Interviewer: The target is an Arm DNA-binding domain-containing protein from Staphylococcus.

Target sequence: MQLEKRGKKWRYRIFYIDDNGVRKSLSKSGFNTRAEAKRAAIEVENALNKGMQENKNYRLNEWLEYYLKTWRNDKLSESTIEIEKFSKMRVMKFYGNIPIKNITSSKHQEFINDLIEKKYSKSTIKKSHSFLKRALQRAVYDRLIYFNPCEGIELRHKDLSEPQKAQYLPKEQIKPFLEMVKKRDIH

Starting binder: MTEEEEQKRKFEALERFLKILEKFGKKMTPLLLAHMKEFTRLFDNGTAEELEKHVKYAYRELEAQ

Computed backbone of the complex, before any changes:
């Protein structure tokens, strides 16, 4: 999506390629805040996905099995493969075997909030979010959905659970901790 | 037992095993990986009873490490 300020108001524009390969755009103006324009745009994106033709309708279990087999099978360690299988099971437990076009941004936020409420670690929540986001990005590339509903999801609850671990360390421990943080950013 | 009850028990066992992973999963050890692989196999191809027994066994073995 594209968000623009037009005078004192905000506008969104949404671009997608329809079933005939034609580039389309949708726009709406008159929003008082950027956040209101963004929320309105997200709802339109979710509605466009839900309107996809039935013959393009993968269910979540089938899609995630295909994604793991086709796009994650090369060069991955045994441990990475098993971690992703458990990410899939965590996702499947929350969503059930729904059509992938029915996954919405609000439902994905509910998934993240459910993991926080169940007291899963930041690492586990991030892995689960990133797994589904990547799998649904492949679905966008394959034109099974127009937009990835995992985009723009707020992970601030995970960050709030971490600030105490990221706080200042005694001088004798600072260097090893900083090197550890840099290595995690490579994931 | 109905197929629905069987699947419900499997998802309950999954919830328990996910908590085991949170407790012991900061380091991927060969023992942990072996229990994860066996869990996946039984979830797909085993009974809820077999899966429940595996979860108890995995917890005791990981706890003893």
């Amino acid at each position: 999506m594209q968000l623009e300020k037009r005078g004192k108001k905000w506008r969104y524009r949404i671009f997608y390629i329809d079933d005939n390969g034609v580039r389309k755009s949708l726009s709406k103006s008159g929003f008082n805040t950027r956040a209101e324009a963004k929320r309105a745009a997200i709802e339109v994106e979710n509605a466009l996905n839900k309107g996809m033709q039935e013959n393009k309708n993968y269910r979540l279990n089938e899609w995630l099995e295909y994604y793991l087999k086709t796009w994650r099978n090369d060069k991955l360690s045994e441990s990475t493969i098993e971690i992703e299988k458990f990410s899939k099971m965590r996702v499947m437990k929350f969503y059930g075997n729904i059509p992938i076009k029915n996954i919405t941004s609000s439902k994905h936020q509910e998934f993240i909030n459910d993991l926080i409420e169940k007291k899963y670690s930041k690492s586990t929540i991030k892995k689960s979010h990133s797994f589904l986001k990547r799998a649904l990005q492949r679905a966008v590339y394959d034109r099974l959905i127009y937009f990835n509903p995992c985009e723009g999801i707020e992970l601030r609850h995970k960050d709030l659970s971490e600030p105490q671990k990221a706080q200042y360390l005694p001088k004798e421990q600072i260097k090893p901790f900083l090197e550890m943080v840099k290595k995690r950013d490579i994931h | 037992m109905t197929e629905e009850e069987e699947q419900k028990r499997k998802f309950e066992a999954l919830e328990r095993f996910l908590k085991i992973l949170e407790k012991f999963g900061k380091k991927m050890t060969p023992l942990l990986l072996a229990h994860m692989k066996e869990f996946t196999r039984l979830f797909d191809n085993g009974t809820a009873e077999e899966l429940e027994k595996h979860v108890k066994y995995a917890y005791r073995e990981l706890e003893a490490q």

Designer: All structures and outcomes here are computed predictions, not measurements, and real binding may differ.

Interviewer: The binder's Glu22 rests against the target's Tyr120 and Thr124 and hydrogen-bonds to Ser121 and Thr124. Would E22T be a gain or a loss?

Designer: A large predicted loss, with no reliable bound pose. Threonine is probably too short to make those bonds, including one to the target's backbone at Ser121.

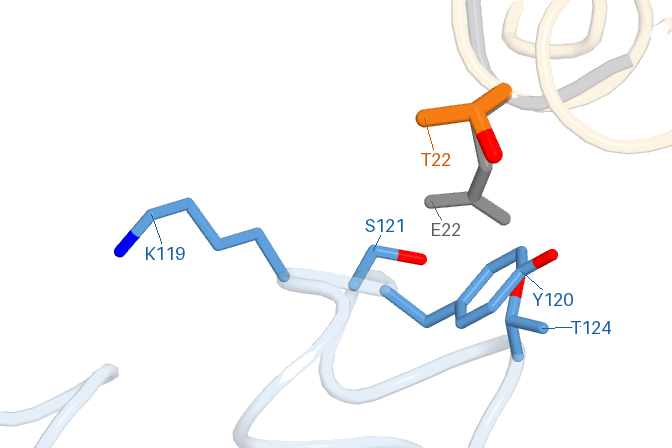
E22T on the parent's pose, with the old side chain gray, the new one orange, and target residues including Tyr120, Ser121 and Thr124 blue. Only one of the repeated predictions is pictured each time, with dashes for its possible hydrogen bonds; the text goes by what most predictions agree on, which may be fewer bonds.

Interviewer: Binder Met28 touches target Ser79 and Ile83, while binder Leu33 touches target Glu78, Ser79 and Glu82. Does M28Y with L33V outperform the parent sequence?

Designer: No, it is predicted to underperform badly, and its placement is uncertain. A rigid ring and a shorter branched side chain may fit this helix poorly, though either alone could be responsible.

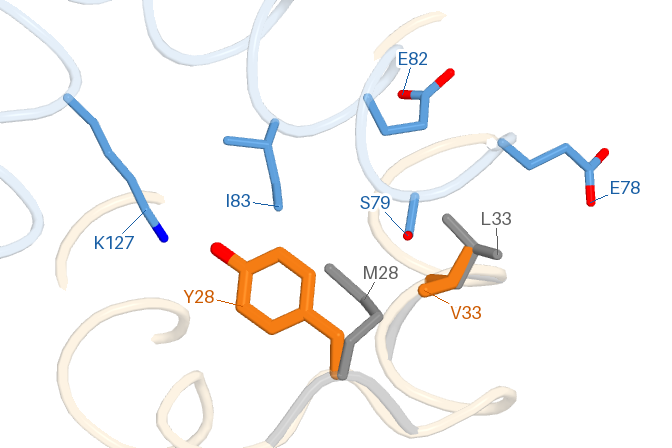
M28Y and L33V on the parent's pose, near target Glu78, Ser79, Glu82 and Ile83.

Interviewer: K19E with E22K changes Glu22 and the binder's Lys19, which hydrogen-bonds to the backbone of target Lys118. Is this a downgrade?

Designer: Yes, a steep predicted downgrade, with no convincing complex. Lysine cannot accept hydrogen bonds as Glu22 does, a plausible cause, although two charges reverse at once.

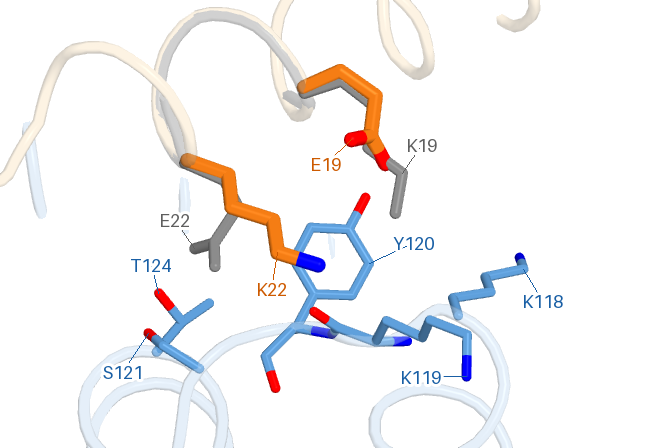
K19E and E22K on the parent's pose, near target Lys118, Tyr120, Ser121 and Thr124.

Interviewer: Binder Leu14 sits against target Phe86, Met89 and Lys93. Binder Lys37 salt-bridges to target Glu78 and touches Glu82. Is L14Y with K37N a gain, a loss or neutral?

Designer: A large predicted loss, without a dependable pose. Tyrosine may crowd leucine's space, while asparagine gives up the charge that pairs with Glu78.

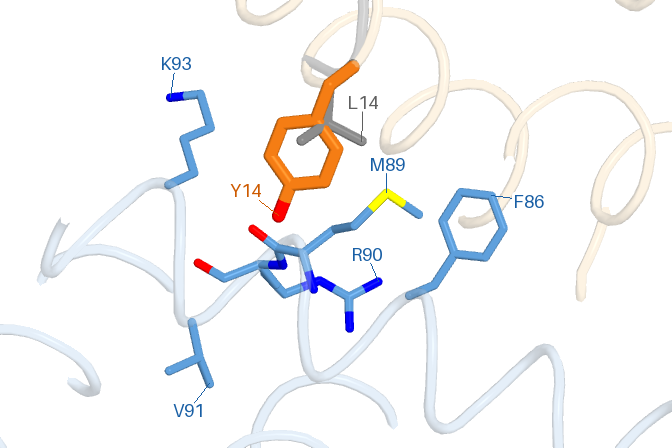
L14Y on the parent's pose, near target Phe86, Met89 and Lys93.

Interviewer: Leu18, in the binder's first helix, contacts target Phe86, Arg90 and Tyr120. What's the verdict on L18F?

Designer: Favorable: stronger predicted binding. Phe18 keeps those partners and adds target Met89, so the larger ring probably fills this partly aromatic patch more fully. This variant becomes the parent sequence.

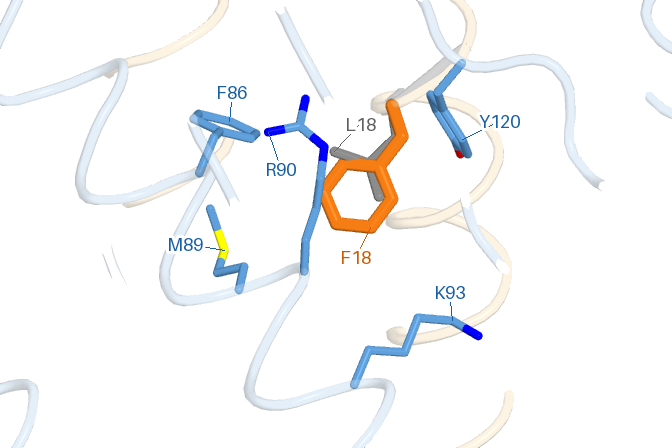
L18F on the variant's pose, among target Phe86, Met89, Arg90 and Tyr120.

Interviewer: Binder Glu12 has no steady partner, while binder Glu15 salt-bridges to target Lys93 and Lys118. Which way does binding move with E12M and E15I?

Designer: Sharply downward in the prediction, leaving no trustworthy pose. Losing Glu15's salt bridges is the likelier cause, but the mutations aren't separated.

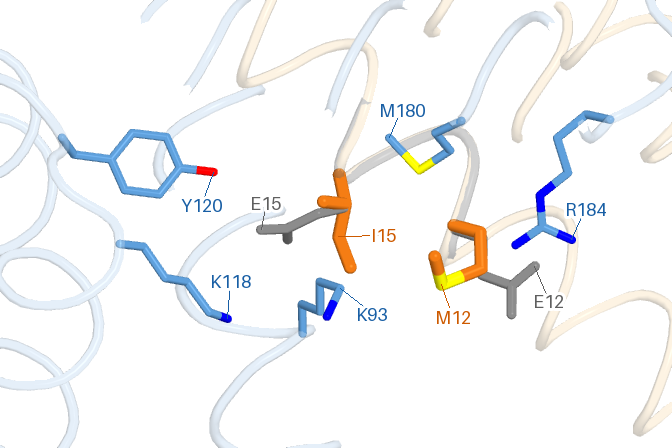
E12M and E15I on the parent's pose, near target Lys93, Lys118, Met180 and Arg184.

Interviewer: Lys56, in the binder's third helix, makes no consistent target contact. Would K56A be a gain or a loss?

Designer: Neither, by prediction. The pose shifts and Ala56 meets target Phe177, apparently to little benefit. The parent sequence stays.

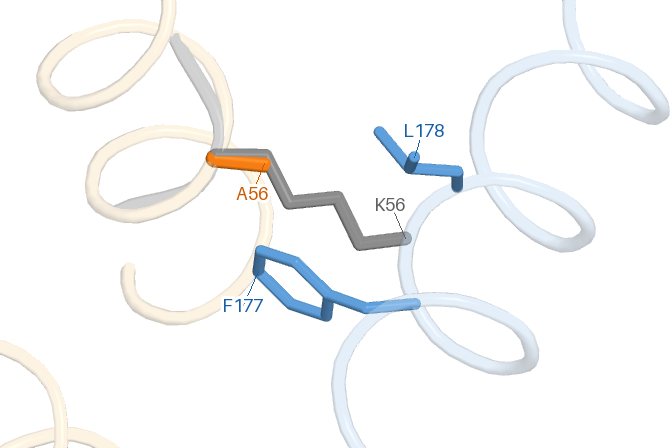
K56A on the variant's pose, near target Phe177 and Leu178.

Interviewer: F18A with E22M replaces the binder's ring beside target Phe86 and its carboxylate at target Ser121 and Thr124. Does that outperform the parent sequence?

Designer: No, it is expected to bind far less well, and no clear arrangement emerges. Alanine probably leaves a cavity, and methionine has length but lacks glutamate's hydrogen-bonding oxygens.

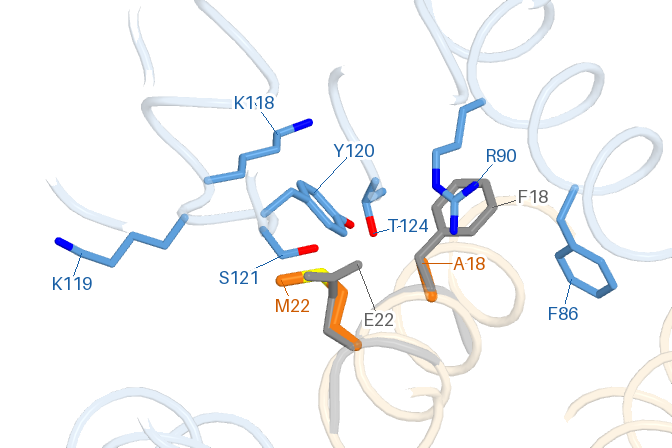
F18A and E22M on the parent's pose, near target Phe86, Arg90, Tyr120 and Ser121.

Interviewer: Binder Glu15 pairs with target Lys93 and Lys118, and binder Lys37 with target Glu78. Should E15F with K37Y be considered a downgrade?

Designer: Yes, a severe predicted downgrade, with the docking unresolved. Neither ring can form a salt bridge, and their bulk may add to the problem.

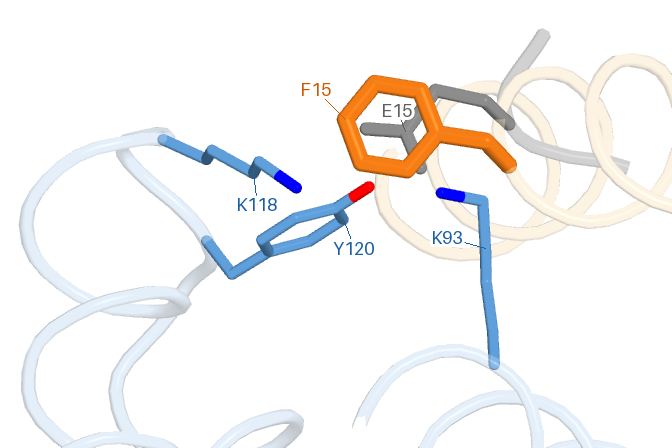
E15F on the parent's pose, near target Lys93, Lys118 and Tyr120.

Interviewer: Binder Leu21 leans on target Phe86, and its neighbor Glu22 bonds to target Ser121 and Thr124. How would you label L21G with E22H: gain, loss or neutral?

Designer: A heavy predicted loss, with no credible pose. Glycine removes packing and tends to destabilize helices, while histidine may not reproduce glutamate's bonding geometry.

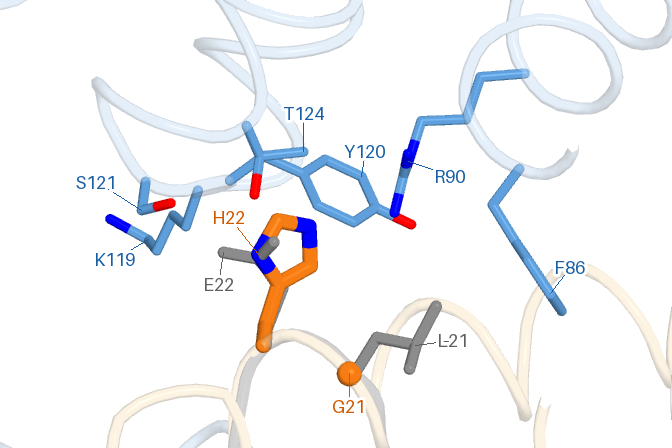
L21G and E22H on the parent's pose, near target Phe86, Tyr120, Ser121 and Thr124.

Interviewer: Neither Glu12 nor Lys56 in the binder steadily touches the target. In which direction does E12D with K56A take binding?

Designer: There is essentially no predicted change, and neither mutation is kept. Binder Lys37 gains packing against target Glu78, but neither new residue has a lasting contact, which may explain the tolerance. Ala56's contact with target Phe177 doesn't recur.

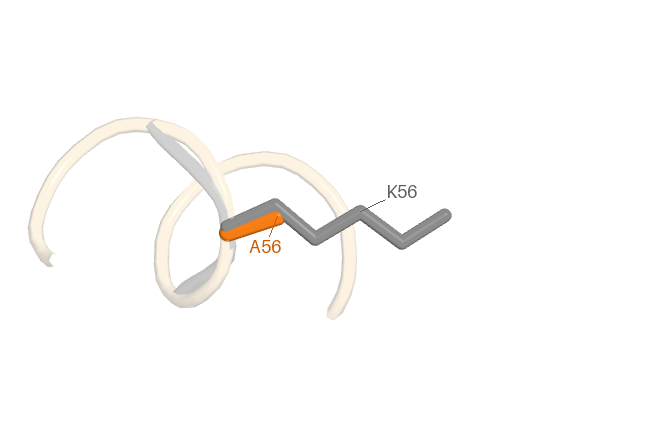
K56A on the variant's pose, with no target residue close enough to draw.

Interviewer: Binder Phe11 lies against target Lys93, and binder Leu21 against target Phe86. What's the verdict on F11Y with L21M?

Designer: Favorable: binding is predicted to strengthen, and both mutations enter the parent sequence. Each position keeps its partner, but the pose shifts, bringing binder Leu14 back against target Phe86 and binder Lys19 against target Tyr120. Flexible methionine may help the helix settle, though neither mutation can be credited alone.

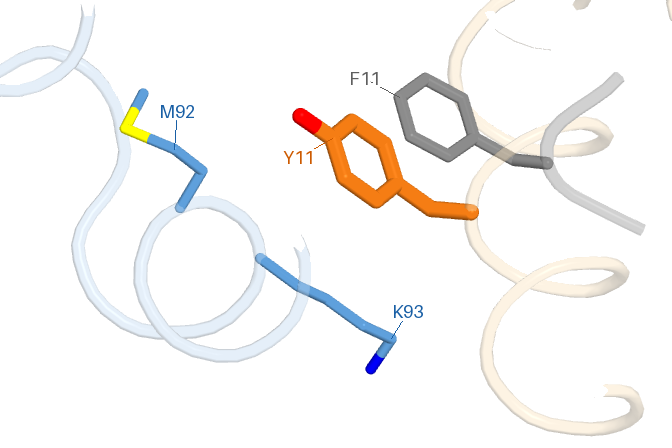
F11Y beside target Met92 and Lys93.

Interviewer: Lys26, in a binder loop, has no steady partner, and Thr40, in the second helix, hydrogen-bonds to target Glu82. Would K26I with T40Y be a gain or a loss?

Designer: Neither is predicted, so the parent sequence stands. Ile26 only grazes target Gln167. Tyr40 trades the Glu82 bond for bonds to target Glu65 and Lys88, and lies against Lys85, Phe86 and Met89. The contacts don't explain why this brings no advantage.

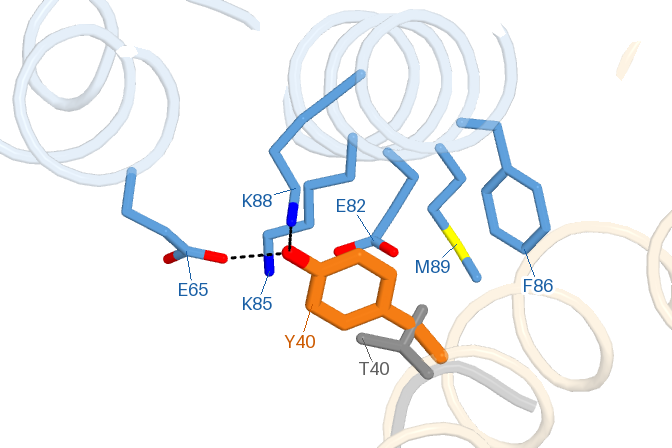
T40Y among target Glu65, Glu82, Lys85, Phe86, Lys88 and Met89.

Interviewer: Binder Tyr11 touches target Lys93, and binder Phe39 touches target Phe86 and Met89. Does Y11F with F39H outperform the parent sequence?

Designer: No, predicted binding is on par, and the variant isn't carried forward. In a shifted pose, Phe11 touches target Met92 and Lys93, while His39 keeps only Phe86. Tyr11's hydroxyl may be dispensable, although the two mutations could offset each other.

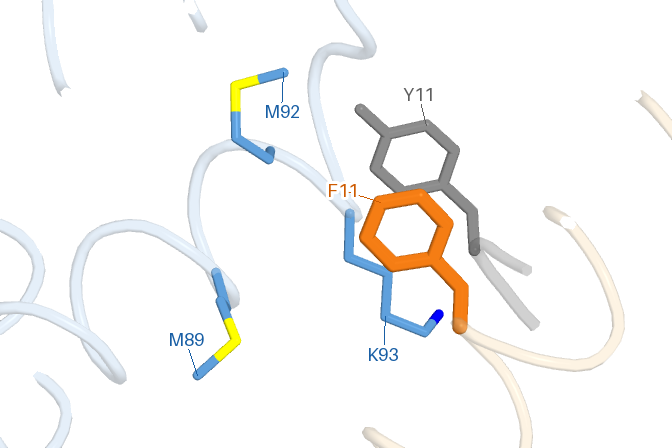
Y11F beside target Met89, Met92 and Lys93.

Interviewer: Binder Phe17 contacts target Phe86, and Tyr59, in the binder's third helix, contacts target Ile174 and Leu178. Which way does binding go with F17R and Y59L?

Designer: Steeply downward, according to the prediction, with no well-defined complex. Arginine probably puts a charge into the nonpolar cluster around Phe86, and leucine may not reach tyrosine's partners.

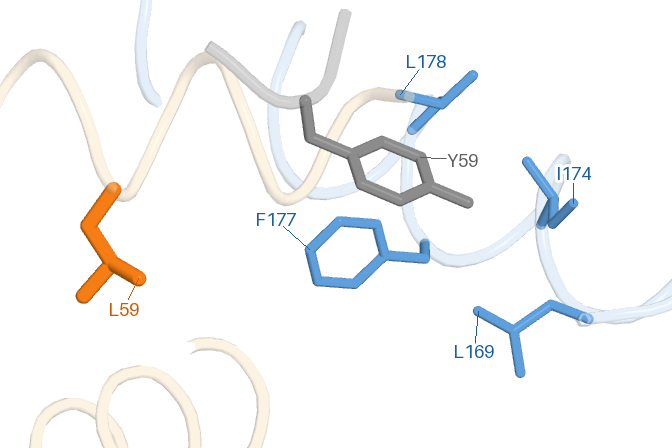
Y59L on the parent's pose, near target Leu169, Ile174, Phe177 and Leu178.

Interviewer: Which design is best overall?

Designer: The one carrying F11Y, L18F and L21M. It is predicted to bind better than the starting binder, with a confidently modelled interface.

Final sequence: MTEEEEQKRKYEALERFFKIMEKFGKKMTPLLLAHMKEFTRLFDNGTAEELEKHVKYAYRELEAQ

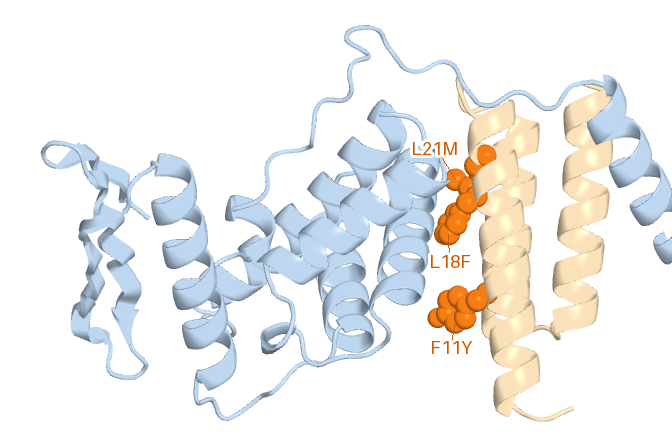
The final complex, with the target pale blue, the binder pale orange, and the F11Y, L18F and L21M side chains as orange spheres.

Interviewer: What does this target want from a binder?

Designer: The predictions favor a nonpolar cluster around target Phe86 and Met89, built from binder Leu14, Phe17, Phe18, Met21, Met36, Phe39 and Phe43. Phenylalanine at 18 is the one gain traced to a single mutation. Farther out, binder Met28 and Leu33 cover the area around target Ser79, an aromatic ring at binder position 11 meets target Lys93, and binder Tyr59 meets target Ile174 and Leu178.

They also favor polar anchors on the binder: Glu22 for target Ser121 and Thr124, Glu15 for target Lys93, and Lys37 for target Glu78. Every variant replacing one is predicted to be far worse, although only Glu22 is ever changed alone.

The predictions argue against removing those anchors, or introducing charge or very small side chains into the cluster. Binder positions 12, 26, 39, 40 and 56 appear to tolerate the substitutions tried, but extra contacts alone don't guarantee stronger predicted binding.